# Mutating a minibinder against a thioesterase superfamily protein

The target was a thioesterase superfamily protein from Peptococcaceae.

Target sequence: MSNIDNIEQFKNKIISGDLFPKHLGIEFLEIKPGYASVSLEIKEHMVNFHGITHGGIVLTLADTALGIASNSYGRPAVALNFSMNFIKKTVPGQTITATAEEINRTYRTALYRVTVRDESGEQIAVVDGLVYVKDKK

Starting binder sequence: MKEKKPLTPEEEKEAFDEAMRDGRNLANLQNIKLKRDGRKFSPEDVEQLERSFKLILEYEGGGFTEEIKEKAMAVFREYLKEYVKKRNQ

Co-folded model of the target and the binder:
Amino acid sequence: MSNIDNIEQFKNKIISGDLFPKHLGIEFLEIKPGYASVSLEIKEHMVNFHGITHGGIVLTLADTALGIASNSYGRPAVALNFSMNFIKKTVPGQTITATAEEINRTYRTALYRVTVRDESGEQIAVVDGLVYVKDKK
Amino acid sequence: MKEKKPLTPEEEKEAFDEAMRDGRNLANLQNIKLKRDGRKFSPEDVEQLERSFKLILEYEGGGFTEEIKEKAMAVFREYLKEYVKKRNQ
């Protein structure tokens, strides 16, 4: 079975079973083993009381990327920690992209980095996360 | 879905050894992160590793008594002291 077929099956499972990112307007750009890229156009209702993008929106985008990347091998994975640093504010009309990359993996643990960037490629936020990989049962 | 029977002594030893390997692997992964960031271990890094290992024990410890979980935490804490000392040199 080719890597393309495995990835498409995984994409279909996410789309059919995970409606929250879709409801928010999160788009799945690229999904590979240990890697995911997702994007979101920031809407007017996604701002905090200062008029800038709510931190929870940025966090949800990064979490979506991490969840997809870490679960892409067919074994359930859960985050042991998820630590985000906010770097640059964003506003409605901008599109932000979260990219999750596996830095290292052991048999039952892994280290991931998620970088959120704006359209110019500048960093909006960075997440480091340790992940525990469950048995497939 | 979950095992109902108590672990045999052999099964308990194997599970304990596997958990300790997971803990050592967590420390190694955190070290990789810190090296990429140009930083040494802080007390906060150690506390995070201890919390992460505790979560693994809760997830894997369906057959562990609370006494065994406490022993595993004590062993991991001692491991981390030496690990961090060596890495921060």
């Amino acid at each position: 079975m080719s890597n393309i077929d495995n990835i498409e099956q995984f994409k279909n499972k996410i789309i059919s079973g995970d409606l929250f990112p879709k409801h928010l307007g999160i788009e799945f750009l690229e999904i590979k083993p240990g890697y995911a890229s997702v994007s979101l156009e920031i809407k007017e209702h996604m701002v905090n009381f200062h008029g800038i993008t709510h931190g929870g929106i940025v966090l949800t985008l990064a979490d979506t990327a991490l969840g997809i990347a870490s679960n892409s091998y067919g074994r359930p994975a859960v985050a042991l920690n998820f630590s985000m640093n906010f770097i640059k504010k964003t506003v409605p009309g901008q599109t932000i992209t979260a990219t999750a990359e596996e830095i290292n993996r052991t048999y039952r643990t892994a280290l991931y980095r998620v970088t959120v960037r704006d359209e110019s490629g500048e960093q909006i936020a960075v997440v480091d996360g340790l992940v525990y990989v469950k048995d497939k049962k | 879905m979950k095992e109902k029977k108590p672990l045999t002594p052999e099964e308990e030893k194997e599970a304990f050894d596997e958990a300790m390997r997971d803990g050592r692997n967590l420390a190694n992964l955190q070290n990789i992160k810190l090296k990429r960031d140009g930083r040494k271990f802080s007390p906060e890094d150690v506390e995070q590793l201890e919390r992460s290992f505790k979560l693994i024990l809760e997830y894997e410890g369906g057959g562990f008594t609370e006494e065994i979980k406490e022993k595993a935490m004590a062993v991991f804490r001692e491991y981390l002291k030496e690990y961090v000392k060596k890495r921060n040199q």

All structures and outcomes described here were computed predictions, and none was measured.

## Step 1: L29Q and Y59R

The starting binder served as the first template, meaning the best design so far. Its L29, in helix 1, lay against target N104, T106, T109, A110, L111 and L130, while Y59, in helix 2, met target Y132 and K134.

The double mutant came out far behind in the prediction and was discarded. It could not be placed reliably on the target. Burying a polar amide in the leucine's place was a plausible cause, although R59 may have contributed.

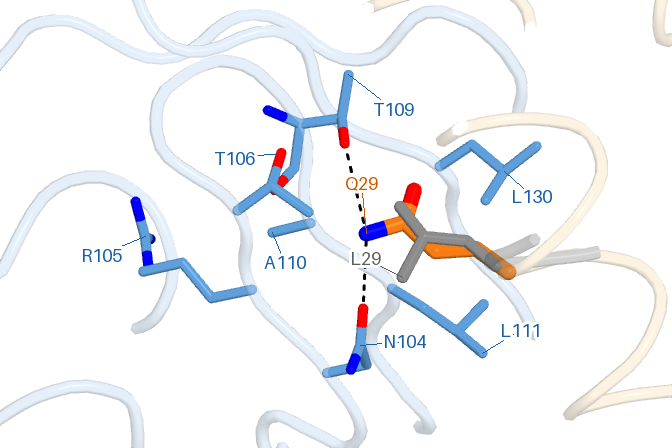
L29Q among target residues including N104, T109, L111 and L130, with the old side chain gray, the new one orange and the target blue. Only one of the repeated predictions is pictured each time, with dashes for its possible hydrogen bonds; a bond that most other predictions lack is treated as absent in the text.

## Step 2: R51N and Y59L

Both mutations fell in helix 2, where R51 had no lasting target contact and Y59 touched target Y132 and K134. The prediction hardly moved, and the template stayed. N51 likewise found no partner, and L59 kept only Y132, suggesting that the K134 contact was dispensable.

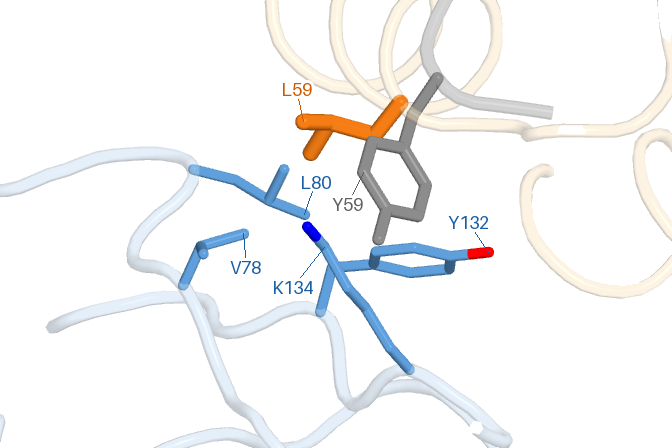
Y59L beside target V78, L80, Y132 and K134.

## Step 3: N25D and G63N

N25 in helix 1 rested on target T106, whereas the loop residue G63 made no regular contact. The pair was predicted to boost binding, and both entered the template.

D25 added a hydrogen bond to T106, while N63 remained unengaged and binder D22 lost its salt bridge to target R108. A carboxylate is a good acceptor for a threonine hydroxyl, making D25 the likelier contributor, but the two mutations were not separated.

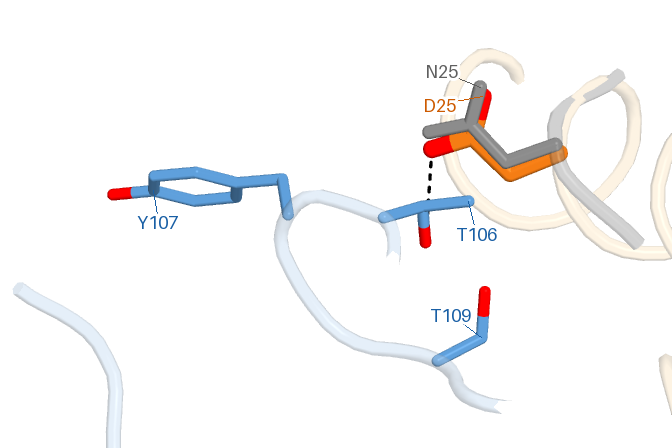
N25D near target T106, Y107 and T109.

## Step 4: D25I

Isoleucine replaced the aspartate that hydrogen-bonded to target T106. By the score this variant was greatly inferior, so D25 stayed. No dependable binding arrangement emerged. An isoleucine side chain cannot form hydrogen bonds, and the site probably preferred a polar partner.

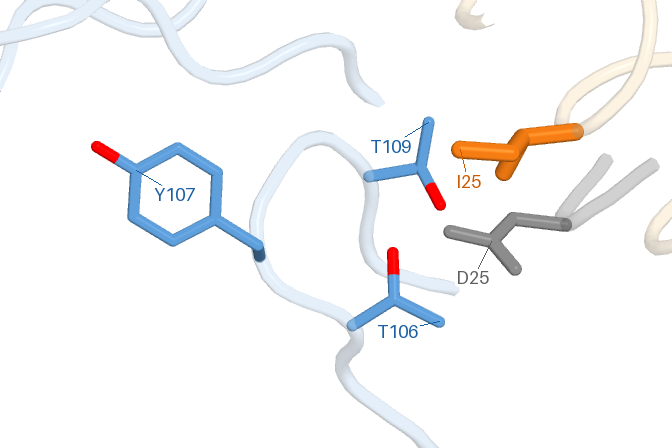
D25I with target T106, Y107 and T109.

## Step 5: Q30W

Q30 in helix 1 only grazed target L130. With tryptophan there, the design came out ahead in the prediction and became the template.

W30 lay against target L111, D128 and L130. Its broad ring probably covered nonpolar surface on the target's strands that glutamine had left exposed.

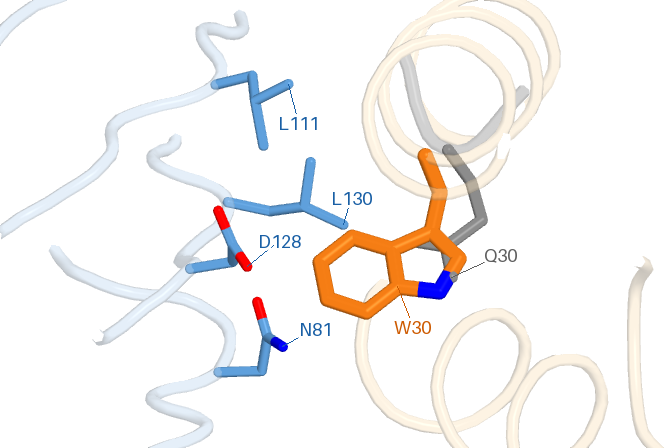
Q30W facing target N81, L111, D128 and L130.

## Step 6: W30Q, D37S and G38N

W30 covered target L111, D128 and L130. Farther along helix 1, D37 formed a salt bridge with target R113 while sitting near the similarly charged D128; the loop residue G38 had no stable partner. The three mutations were predicted to diminish binding and were dropped.

Q30 merely brushed L130, neither S37 nor N38 engaged the target, and binder K33 lost its salt bridge to D128. Undoing step 5 likely explained part of the decline, and the missing charge pairs may have added to it.

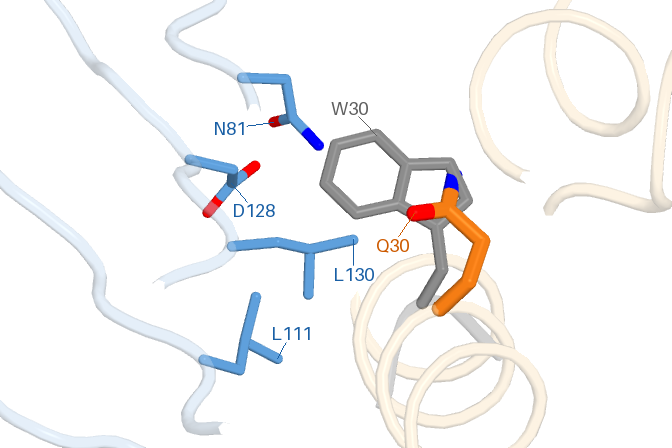
W30Q opposite target N81, L111, D128 and L130.

## Step 7: L29K

Lysine replaced the leucine nestled among target N104, T106, T109, A110, L111 and L130. The result was inferior by the score, and L29 was retained.

K29 kept much of the packing and hydrogen-bonded to N104, T106 and T109, while binder E18 gained a salt bridge to target R108. These bonds probably failed to repay the cost of stripping water from a charged group in a partly nonpolar site.

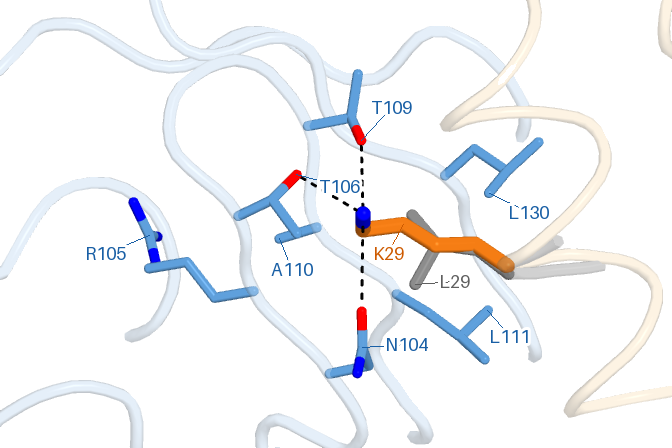
L29K amid target residues including N104, T106, T109 and L111.

## Step 8: Q48R and L49V

In helix 2, Q48 hydrogen-bonded to target N81, and L49 lightly touched target L130. This pair fell far behind the template in the prediction and was rejected.

R48 scarcely reached N81, and V49 lost touch with the target. In helix 1, D25 lost its hydrogen bond to target T106, and L26 left target L80 and T109. Such distant effects suggested a shift in how the binder sat, which either mutation could have caused.

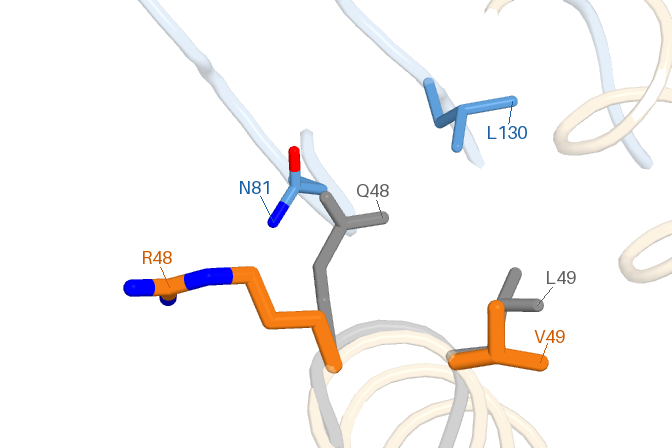
Q48R and L49V with target N81 and L130.

## Step 9: Y59L

Y59, which in this template contacted target V78, Y132 and K134, was changed to leucine on its own. Predicted binding was about the same, and the template kept tyrosine.

L59 touched only Y132, while binder E18 and D22 gained salt bridges to target R108. As in step 2, a medium-sized nonpolar side chain appeared sufficient.

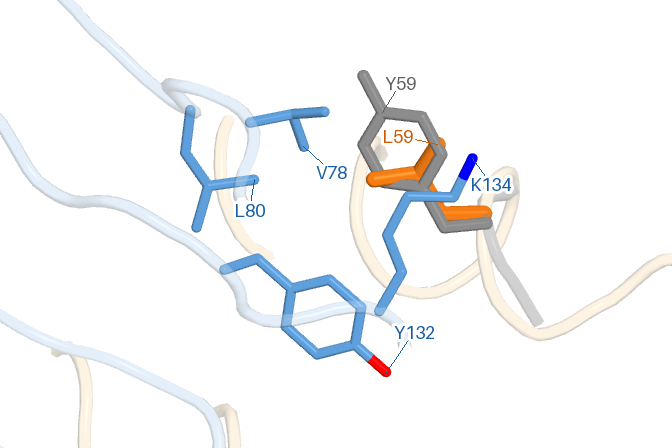
Y59L near target V78, L80, Y132 and K134.

## Step 10: L26I

L26 in helix 1 leaned on target L80, T109 and L130. Its isomer finished roughly level in the prediction and was not adopted. I26 held T109 and L130 but gave up L80, implying that this particular contact mattered little.

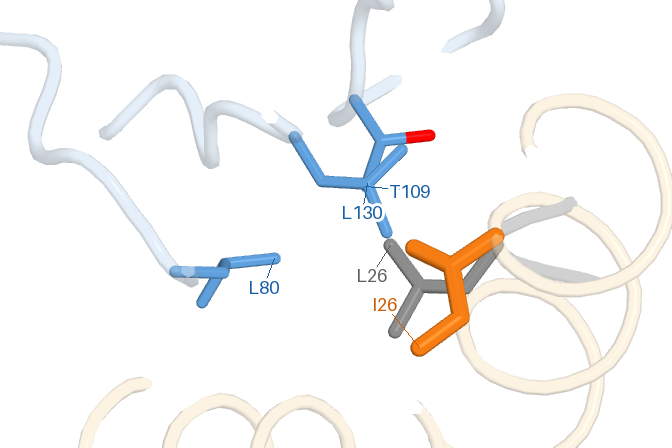
L26I beside target L80, T109 and L130.

## Step 11: L49I

The same exchange was made at L49, which only skimmed target L130. It was predicted to diminish binding, so leucine remained.

I49 had no persistent target contact. Binder L26 lost target L80 and T109, and binder W30 lost target L111. Around target R108, binder E18 and D22 gained salt bridges, but the positive binder R21 also drew close. L49 may have supported the packing between the helices, a role for which a side chain branched near the backbone could be less suited.

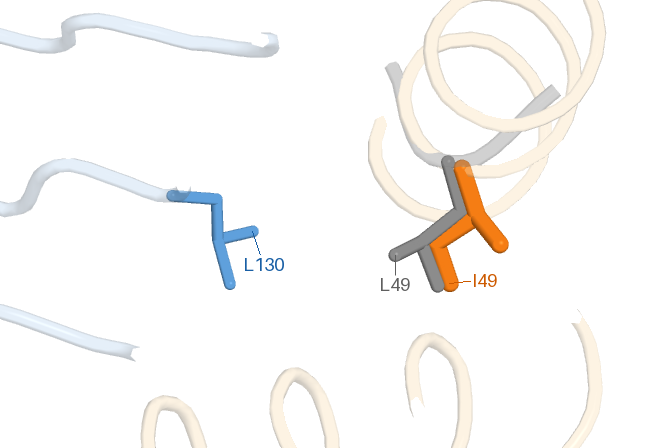
L49I with target L130.

## Step 12: L26Y, D37P and L49F

Before mutation, L26 met target L80, T109 and L130, D37 paired with target R113, and L49 grazed L130. The variant was markedly inferior by the score and was set aside.

The prediction gave no trustworthy complex to inspect. Proline could have disrupted the end of helix 1, and either aromatic ring could have crowded its neighbors.

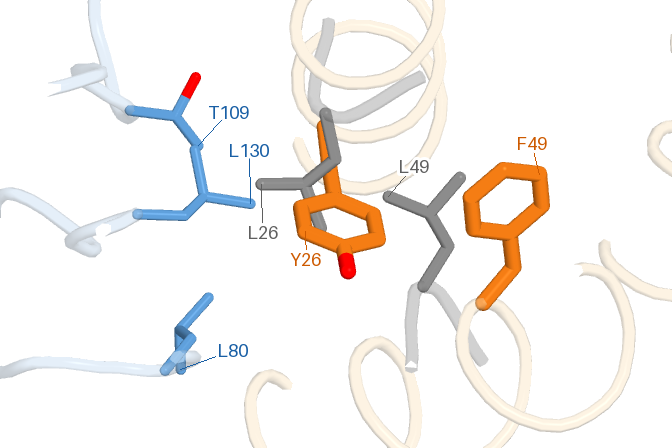
L26Y and L49F near target L80, T109 and L130.

## Step 13: D22Y and D37T

These helix 1 aspartates each met a target arginine, D22 resting against R108 and D37 forming a salt bridge with R113. Replacing both was predicted to diminish binding sharply, and the template stood.

Y22 contacted target Y107 and R108, but T37 hardly reached R113. Binder D25 lost its hydrogen bond and L26 some packing, while W30 and K33 picked up target N81. The binder seemed to have shifted, perhaps because of the new ring, the lost salt bridge or both.

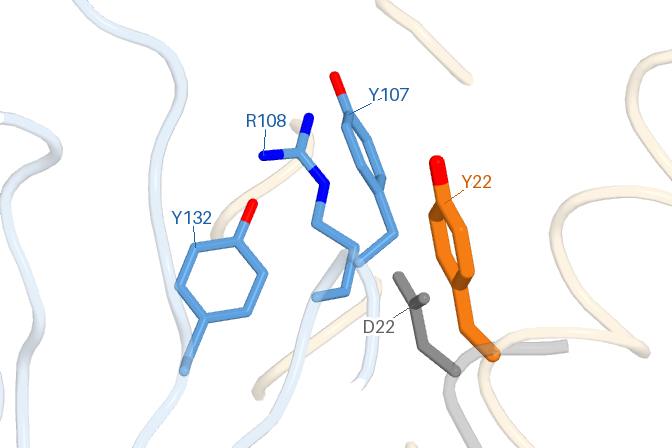
D22Y beside target Y107, R108 and Y132.

## Step 14: D25E, L26I and Y59W

D25 hydrogen-bonded to target T106, L26 touched target L80, T109 and L130, and Y59 met target V78, Y132 and K134. The combination came out behind in the prediction and was not kept.

E25 and W59 preserved their partners, and I26 lost L80, as it had without penalty in step 10. The contacts did not explain the decline, though the larger side chains at 25 and 59 may have fitted less comfortably.

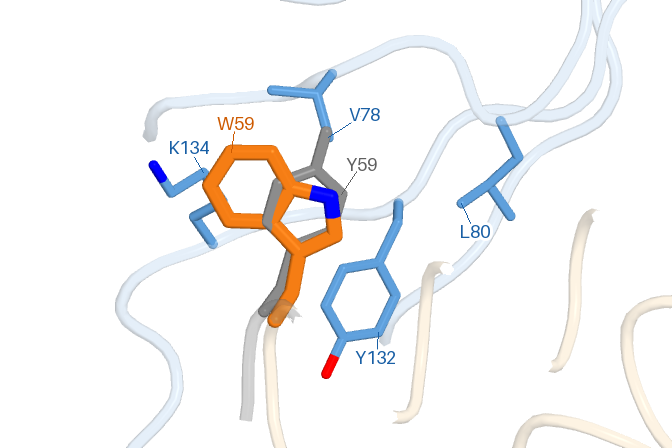
Y59W with target V78, L80, Y132 and K134.

## Step 15: P6K

P6 lay in a loop near the binder's N terminus, without a regular target partner. Lysine left the prediction essentially unchanged and was not carried forward. Although charge contacts around target R108 rearranged, K6 stayed off the interface, which probably explained the lack of effect.

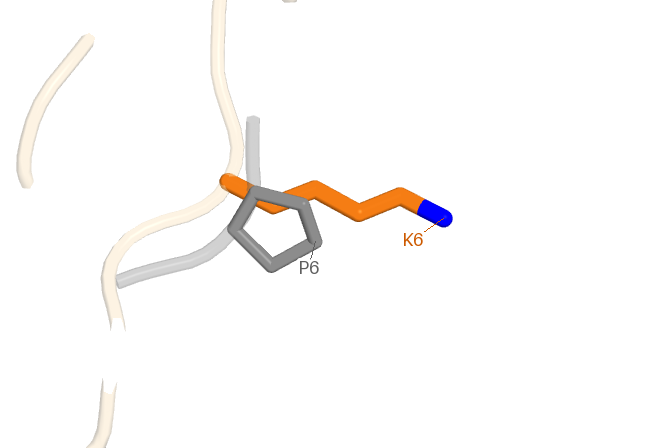
P6K, with no target residue near enough to be drawn.

## Step 16: E18Y, D22W and I56W

In helix 1, E18 had no consistent contact and D22 lay against target R108; in helix 2, I56 rested on target L80 and Y132. The prediction put this triple mutant far behind, leaving the template in place.

Its position on the target was too uncertain to interpret. Tryptophan may have been too bulky at 56 or 22, but no single mutation could be blamed.

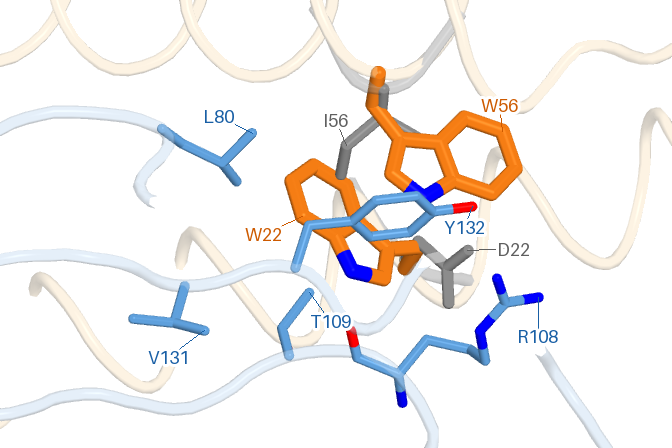
D22W and I56W, overlaid on the template's pose, with target L80, R108, T109, V131 and Y132.

## Step 17: D22F, R36M and Y59L

D22 touched target R108, and Y59 met target V78, Y132 and K134. R36, in helix 1, lay on target I103 with its positive charge close to target R113. The variant proved superior by the score, and all three mutations joined the template.

F22 spread across R108, T109 and Y132 of the target, M36 contacted I103 and R113, and L59 held V78 and Y132. Binder L26 lost target L80. Phenylalanine plausibly buried more surface, while methionine removed a repulsion and kept a flexible chain against I103. Since Y59L alone had been neutral, the gain probably involved F22, M36 or both.

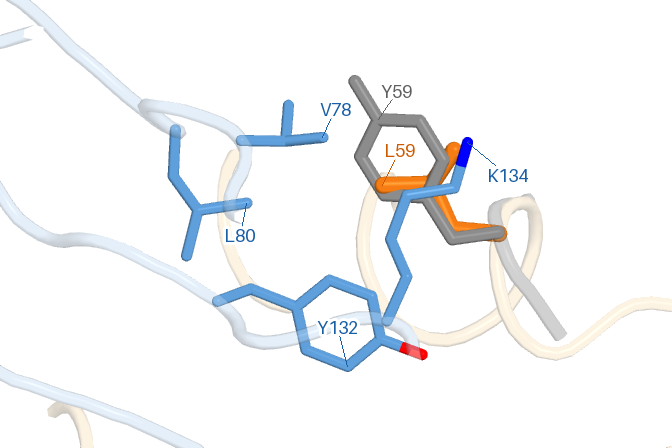
Y59L alongside target V78, L80, Y132 and K134.

## Step 18: F22S and I32S

Serine replaced two helix 1 residues: F22, which covered target R108, T109 and Y132, and I32, which met target N104 and L111. Together the mutations were predicted to diminish binding, and neither was retained.

Both serines made only glancing contacts, and binder M36 lost target R113, although L26 regained target L80. Small polar side chains probably left too much surface uncovered at one or both sites.

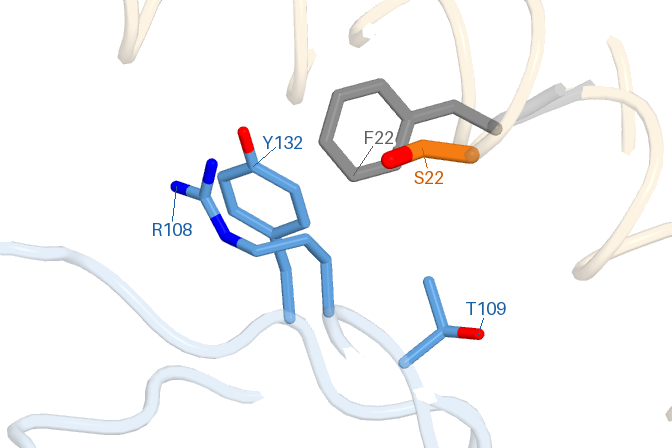
F22S near target R108, T109 and Y132.

## Step 19: M36V, L59A and E60Y

M36 contacted target I103 and R113, and L59 contacted target V78 and Y132. Beside it in helix 2, E60 made a salt bridge to target R108 and a hydrogen bond to Y132. By the score the variant was far inferior, and the template was unchanged.

No convincing bound structure resulted. Shortening two nonpolar side chains and removing a charge pair could each have contributed.

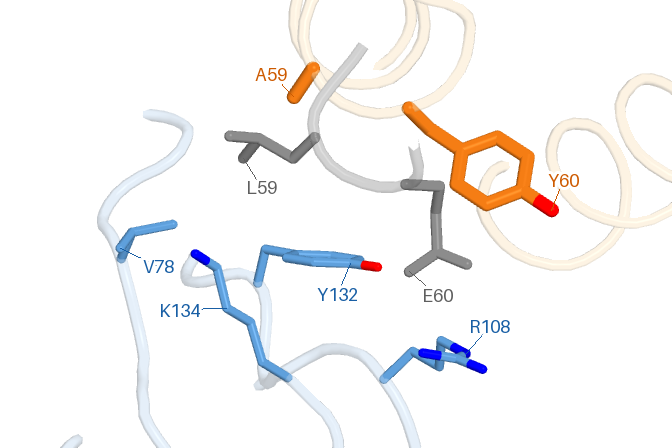
E60Y and L59A with target V78, R108, Y132 and K134.

## The resulting design

The best design was the template from step 17, carrying D22F, N25D, Q30W, R36M, Y59L and G63N. It came out far ahead of the starting binder in the prediction, with a confidently modelled interface.

Final binder sequence: MKEKKPLTPEEEKEAFDEAMRFGRDLANLWNIKLKMDGRKFSPEDVEQLERSFKLILELEGGNFTEEIKEKAMAVFREYLKEYVKKRNQ

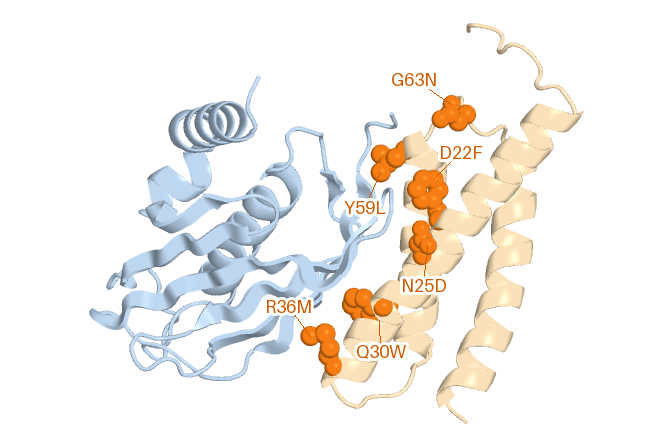
The whole final complex, with the target pale blue, the binder pale orange and the side chains that differ from the start as orange spheres.

## What the predictions favored against this target

The predictions favored a largely nonpolar face on binder helix 1, laid across the target's strands. At its center were L29 and W30, both against target L111 and L130; Q30W was the only gain traced to a single mutation. Leucine or isoleucine served at binder position 26. F22, I32 and M36 extended the face, although the evidence for each came from combined mutations.

Around that face, the favored design matched the target's polar groups: binder D25 with target T106, K33 with target D128, D37 with target R113, Q48 with target N81, and E60 with target R108 and Y132. Helix 2 covered target L80 with S52, L55 and I56, accepted leucine or tyrosine at 59, and fared best with leucine at 49 despite its slight contact.

The clearest things to avoid in the predictions were lysine at binder position 29 and isoleucine at 25 or 49. Combined mutations also cautioned against glutamine at 29, removing the acids at 37 and 60, shrinking the nonpolar contacts, or adding several bulky rings at once. At 22, only phenylalanine appeared in an improved design, so aromatic character alone was no guarantee.